# Fitting an antibody to a Streptomyces carrier domain-containing protein

The surface this antibody covers is made of helices and a connecting loop, with hydrophobic side chains set among acidic ones. It belongs to a carrier domain-containing protein from an unclassified Streptomyces.

Target sequence: MTAAVRTTLDTVRTLIKGSLEHPALLDRLGDEEDFARAGIGSGELIRIALSLEDELGRPLQDEELLGLTSVRAVASLIGAEAN

Starting antibody Fv: VH: QVQLVQSGAEVKKPGSSVKVSCKASGGSISNALISWVRQAPGQGLEWMGWIISIFDITNYAQKFQGRVIITADESSNTAYMELNSLKSEDTAVYYCAKAELLELPGGILIPTLELKIWGQGTMVTVSS VL: DIVLTQTPLSLPVSLGDQASISCRSSQSLLYGDGNSRLHWYLQKPGQSPKLLIYKASNRASGVPDRFSGSGSGTDFTLKISRVEAEDLGVYFCSQDLRRRTMTFGAGTKLELK

All structures and binding outcomes here are computed predictions, not measurements. Numbering runs sequentially along each chain shown, not by an antibody scheme.

At the start, the heavy-chain CDR-H2 loop covers target Ser42, Gly43, Ile46 and Arg47, while CDR-H3 meets target Asp62, Leu65 and Leu66. The light-chain loops reach target Leu50, Glu53, Asp54 and the stretch from Pro59 to Asp62. Each design is built on and compared with the parent, the best design so far.

## Light-chain p.Leu97Met

Would you call p.Leu97Met better, worse or a tie? A predicted tie, so the parent stays. Leucine and methionine both rest against target Pro59, which seems to accept either hydrophobic shape.

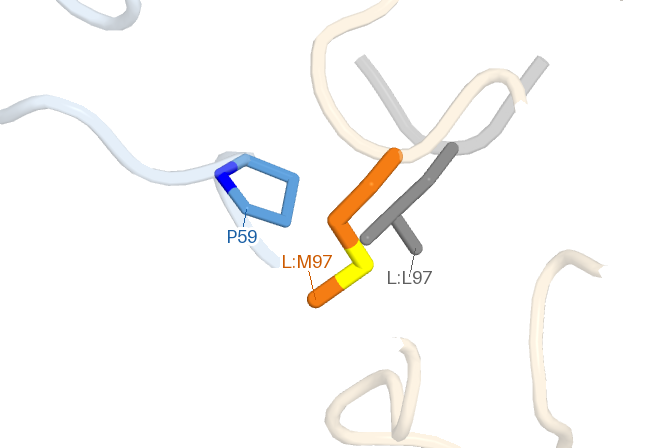
Light-chain p.Leu97Met beside target Pro59, with the old side chain gray, the new one orange and the target blue. Here and below, any dashes link polar atoms that lie close in one sampled model; a bond that most other predictions lack is treated as absent in the text.

## Light-chain p.Tyr31His and p.Arg100Pro

Would the antibody bind better or worse after p.Tyr31His and p.Arg100Pro? Far worse, by prediction, and both are dropped. In the parent, light-chain Tyr31 hydrogen-bonds to target Asp62 and the Leu60 backbone, while light-chain Arg100 lies against target Leu50 and forms a salt bridge with Asp54. The edited antibody cannot be placed reliably, and this design alone cannot divide the blame.

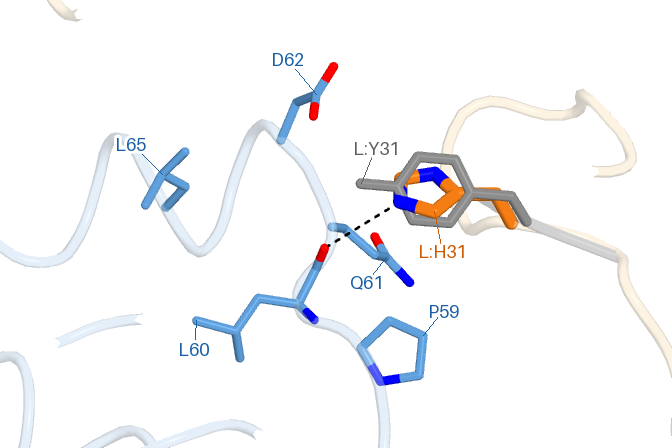
Light-chain p.Tyr31His with target Pro59, Leu60, Gln61, Asp62 and Leu65.

## Heavy-chain p.Phe55Tyr and light-chain p.Tyr31Gln

Does binding fall after p.Phe55Tyr and p.Tyr31Gln? No, it is predicted to stay level, and the parent stands. Like phenylalanine, heavy-chain Tyr55 covers target Ser42, Gly43 and Ile46 and keeps a backbone hydrogen bond to Arg47. Light-chain Gln31 loses the tyrosine's hydrogen bonds, while heavy-chain Pro105 gains contact with target Leu66. Those bonds may be dispensable, or their loss offset.

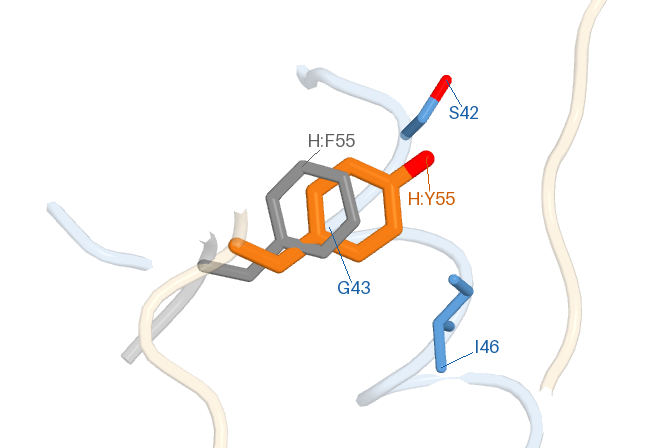
Heavy-chain p.Phe55Tyr with target Ser42, Gly43 and Ile46.

## Light-chain p.Arg98Ser

Is p.Arg98Ser a gain, a loss or a tie? It computes as a tie and is not kept. Arginine leans on target Pro59, whereas serine only grazes target Glu53, suggesting that the long side chain adds little.

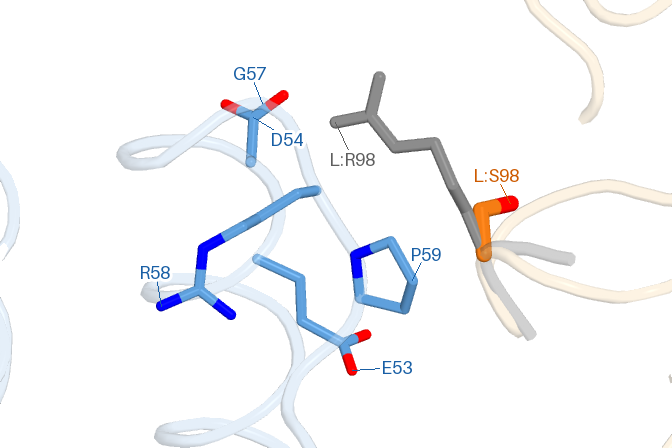
Light-chain p.Arg98Ser with target Glu53, Asp54 and Gly57 through Pro59.

## Heavy-chain p.Asp56Tyr

Would p.Asp56Tyr strengthen or weaken binding? Neither: expected binding is similar, so the parent remains. Aspartate makes a backbone hydrogen bond to target Arg47, which tyrosine merely brushes. Neither that bond nor the negative charge appears essential.

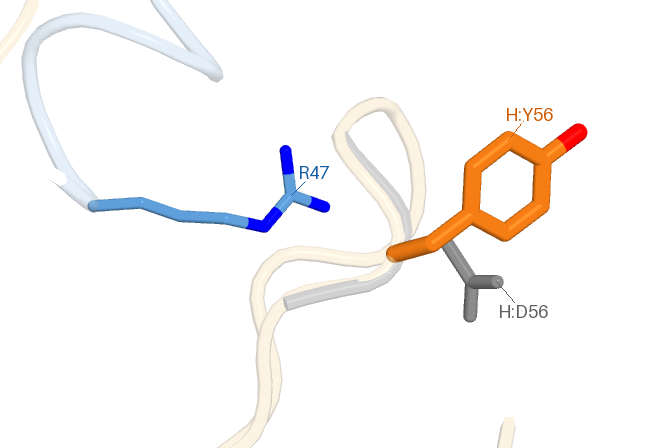
Heavy-chain p.Asp56Tyr beside target Arg47.

## Light-chain p.Arg100Pro

Does binding drop with p.Arg100Pro alone? Yes, predicted binding drops steeply, and the edit is discarded. Arginine's contacts with target Leu50 and Asp54 give way to a complex with no dependable arrangement. Proline removes charge and reach and constrains the backbone, any of which could matter. This edit is enough to cause a loss like that of the earlier pair.

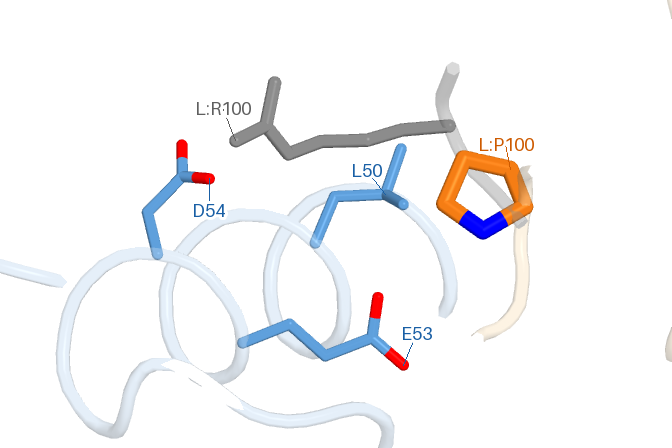
Light-chain p.Arg100Pro with target Leu50, Glu53 and Asp54.

## Heavy-chain p.Ile108Val and light-chain p.Leu97Thr

Better, worse or tied: where do p.Ile108Val and p.Leu97Thr land? Tied in the prediction, so neither is kept. Heavy-chain residue 108 trades target Leu66 for Leu45, still a hydrophobic partner, and light-chain Thr97 retains little of leucine's contact with target Pro59. Smaller side chains seem tolerable here.

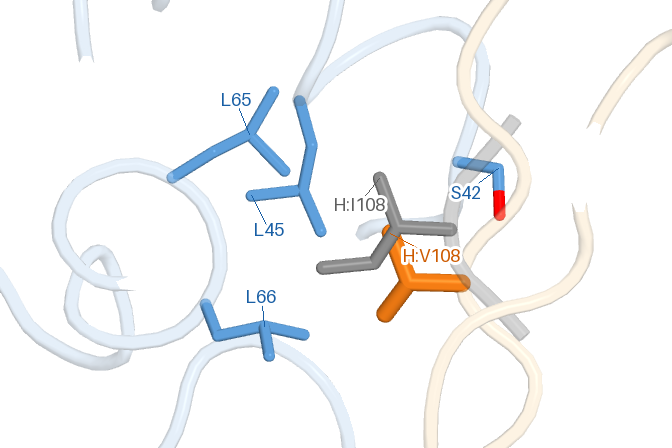
Heavy-chain p.Ile108Val with target Ser42, Leu45, Leu65 and Leu66.

## Heavy-chain p.Leu104Arg and light-chain p.Ser36Asn

Would binding be better or worse after p.Leu104Arg and p.Ser36Asn? Better, as modelled, and this design becomes the parent. Heavy-chain Leu104 sits against target Asp62 and Leu65, whereas arginine forms a salt bridge with Asp62 and touches Leu66. Heavy-chain Ile110 also gains contact with target Asp62, and light-chain Arg99 with target Leu50. Light-chain residue 36 has no lasting target contact before or after. Charge pairing is a plausible cause, but the edits arrive together.

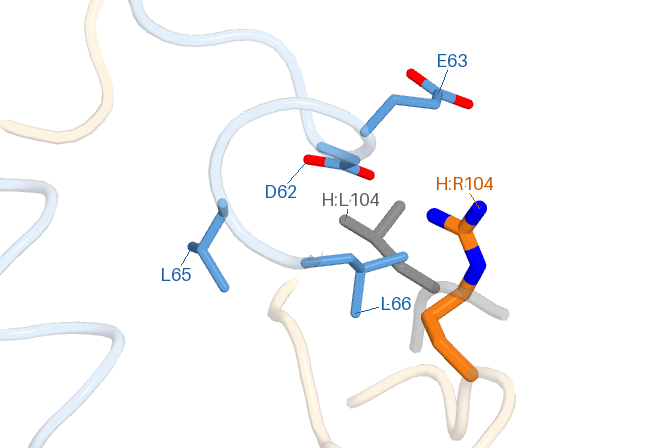
Heavy-chain p.Leu104Arg with target Asp62, Glu63, Leu65 and Leu66.

## Heavy-chain p.Phe55Trp and light-chain p.Gly32Gln

Is binding reduced by p.Phe55Trp and p.Gly32Gln? Yes, the predicted loss is large, and the parent stays. Heavy-chain Phe55 covers target Ser42, Gly43 and Ile46, and light-chain Gly32 skims target Gln61, but their replacements have no trustworthy placement. Both edits add bulk, so crowding at either site is possible.

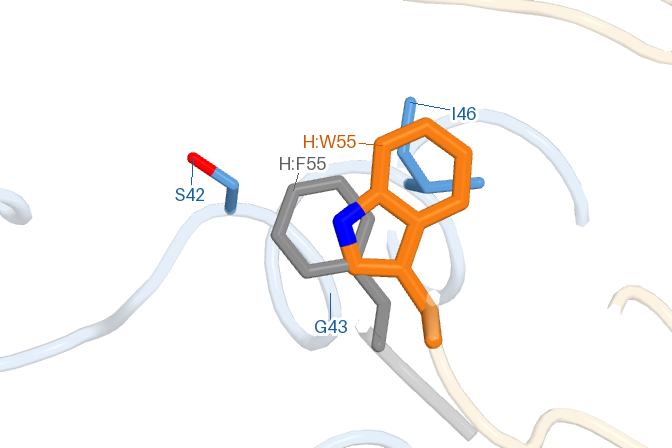
Heavy-chain p.Phe55Trp with target Ser42, Gly43 and Ile46.

## Heavy-chain p.Arg104Leu

How would you rate p.Arg104Leu: better, worse or even? Far worse in the prediction, so arginine stays. Leucine still touches target Leu66 but cannot form the salt bridge to Asp62. Heavy-chain Ile110 also loses target Asp62, light-chain Tyr31 loses target Pro59, and light-chain Arg99 loses its bridge to target Glu53. Because light-chain Asn36 remains, this reversal isolates the value of heavy-chain Arg104.

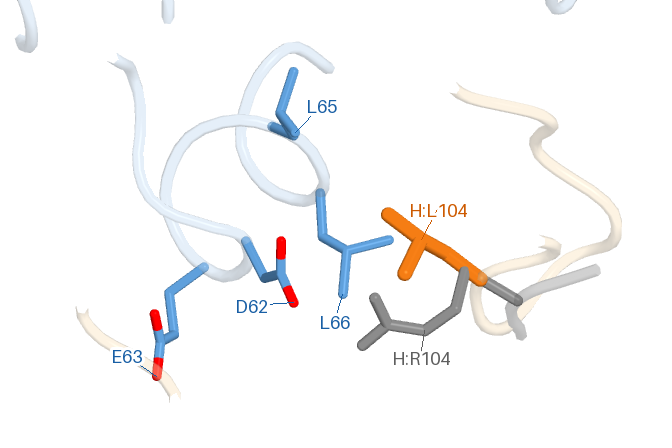
Heavy-chain p.Arg104Leu with target Asp62, Glu63, Leu65 and Leu66.

## Light-chain p.Tyr31Thr and p.Asp33Leu

Would p.Tyr31Thr and p.Asp33Leu help or hurt? They hurt predicted binding badly and are left behind. In this parent, light-chain Tyr31 rests on target Pro59 and Gln61, and light-chain Asp33 lies near the like-charged target Glu63. Removing that repulsion sounds helpful, yet no reliable complex emerges. Lost aromatic packing or a reshaped loop could be responsible.

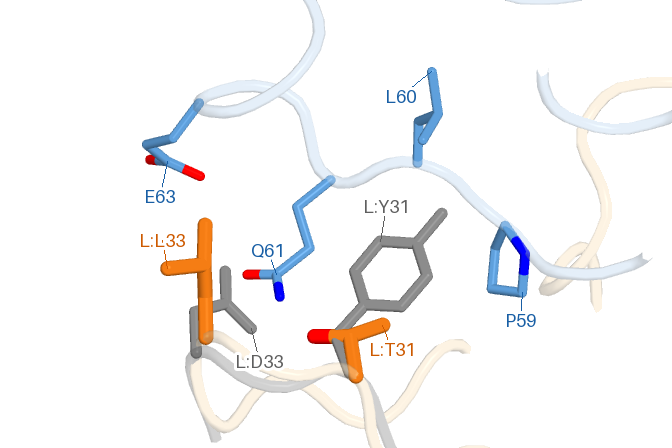
Light-chain p.Tyr31Thr and p.Asp33Leu laid onto the parent's pose, with target Pro59, Leu60, Gln61 and Glu63.

## Heavy-chain p.Leu102Lys

Does binding go down after p.Leu102Lys? No, it is predicted to rise, making this the new parent. Neither leucine nor lysine holds a steady contact with the target, so contacts do not explain the gain. Longer-range attraction to the acidic surface is one possibility.

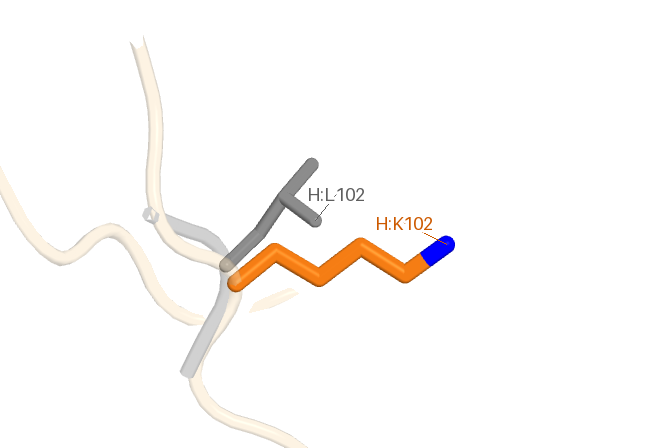
Heavy-chain p.Leu102Lys, with no target residue close enough to draw.

## Heavy-chain p.Arg104Leu and p.Ile110Arg

Do p.Arg104Leu and p.Ile110Arg together win, lose or tie? They tie, as computed, and the parent is retained. Heavy-chain Leu104 touches target Asp62 and Leu66 without the salt bridge. Heavy-chain Arg110 keeps isoleucine's contacts with target Asp62 and Leu65, gives up Leu66 and bridges to Asp62, as heavy-chain Lys102 now does too. Packing also shifts elsewhere, but neighbouring positive charges appear able to stand in for heavy-chain Arg104.

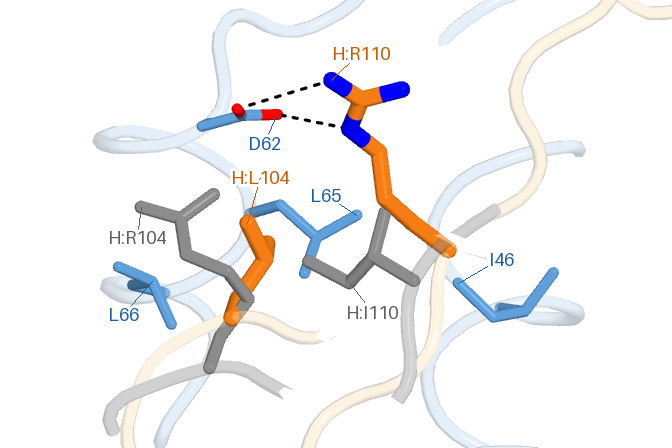
Heavy-chain p.Ile110Arg and p.Arg104Leu with target Ile46, Asp62, Leu65 and Leu66.

## Heavy-chain p.Asp56Gly and p.Arg104Leu

Would binding improve or worsen with p.Asp56Gly and p.Arg104Leu? It is expected to worsen, so neither carries forward. Heavy-chain Gly56 loses the backbone hydrogen bond to target Arg47, and heavy-chain Leu104 offers only packing against target Asp62 and Leu65. Heavy-chain Ile108 and Ile110 shed contacts as well. Heavy-chain Lys102 again bridges to target Asp62, perhaps too little compensation by itself, though the glycine may share the blame.

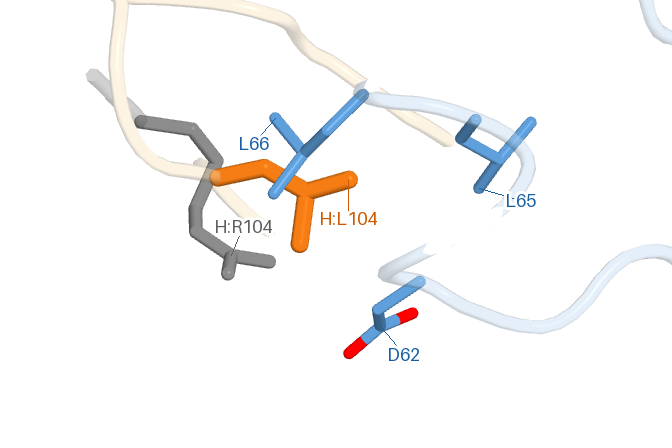
Heavy-chain p.Arg104Leu with target Asp62, Leu65 and Leu66.

## Light-chain p.Gly32Thr and p.Arg98Ser

Does binding decline after p.Gly32Thr and p.Arg98Ser? No, modelled binding improves, and both edits are kept. Where glycine hardly reaches target Gln61, light-chain Thr32 hydrogen-bonds to it through backbone and side chain. Light-chain Ser98 gives up arginine's contacts with target Gly57, stays against Pro59 and hydrogen-bonds to Glu53. Light-chain Tyr31, Arg99 and Arg100 lose some contact. Since p.Arg98Ser alone ties, threonine may drive the gain, but that tie involves a different parent.

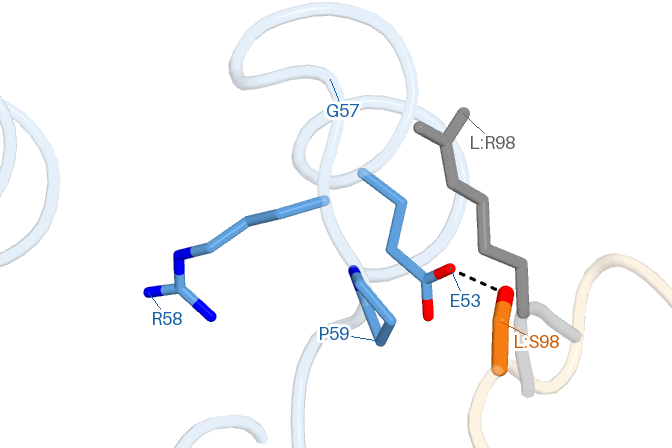
Light-chain p.Arg98Ser with target Glu53, Gly57, Arg58 and Pro59.

## The resulting design

The best design carries heavy-chain p.Leu102Lys and p.Leu104Arg with light-chain p.Gly32Thr, p.Ser36Asn and p.Arg98Ser. It is predicted to bind far better than the starting antibody, with a confidently modelled interface.

Final sequence: VH: QVQLVQSGAEVKKPGSSVKVSCKASGGSISNALISWVRQAPGQGLEWMGWIISIFDITNYAQKFQGRVIITADESSNTAYMELNSLKSEDTAVYYCAKAELKERPGGILIPTLELKIWGQGTMVTVSS VL: DIVLTQTPLSLPVSLGDQASISCRSSQSLLYTDGNNRLHWYLQKPGQSPKLLIYKASNRASGVPDRFSGSGSGTDFTLKISRVEAEDLGVYFCSQDLSRRTMTFGAGTKLELK

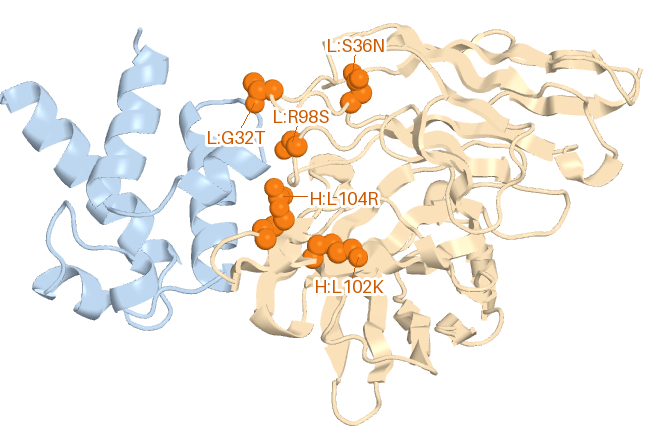
The whole final complex, with the target pale blue, the antibody pale orange and the changed side chains as orange spheres.

## What this target wants from a binder

The predictions favor positive charge facing the target's acids. Heavy-chain Arg104 and light-chain Arg99 pair with target Asp62, and light-chain Arg100 with target Asp54. Lysine is favored at heavy-chain 102 even without steady contact.

Along the target's helices, they favor hydrophobic cover: phenylalanine or perhaps tyrosine at heavy-chain 55, with heavy-chain Ile57, over target Gly43 and Ile46, and heavy-chain Ile108 and Ile110 across target Leu45, Leu65 and Leu66. Small polar side chains at light-chain 32 and 98, taken together, suit target Gln61 and Glu53. Light-chain 97 appears permissive.

They argue against proline at light-chain 100, and against removing heavy-chain Arg104 without another arginine nearby. Also best avoided are tryptophan at heavy-chain 55 with glutamine at light-chain 32, and threonine at light-chain 31 with leucine at light-chain 33, although the harmful member of each pair is unresolved.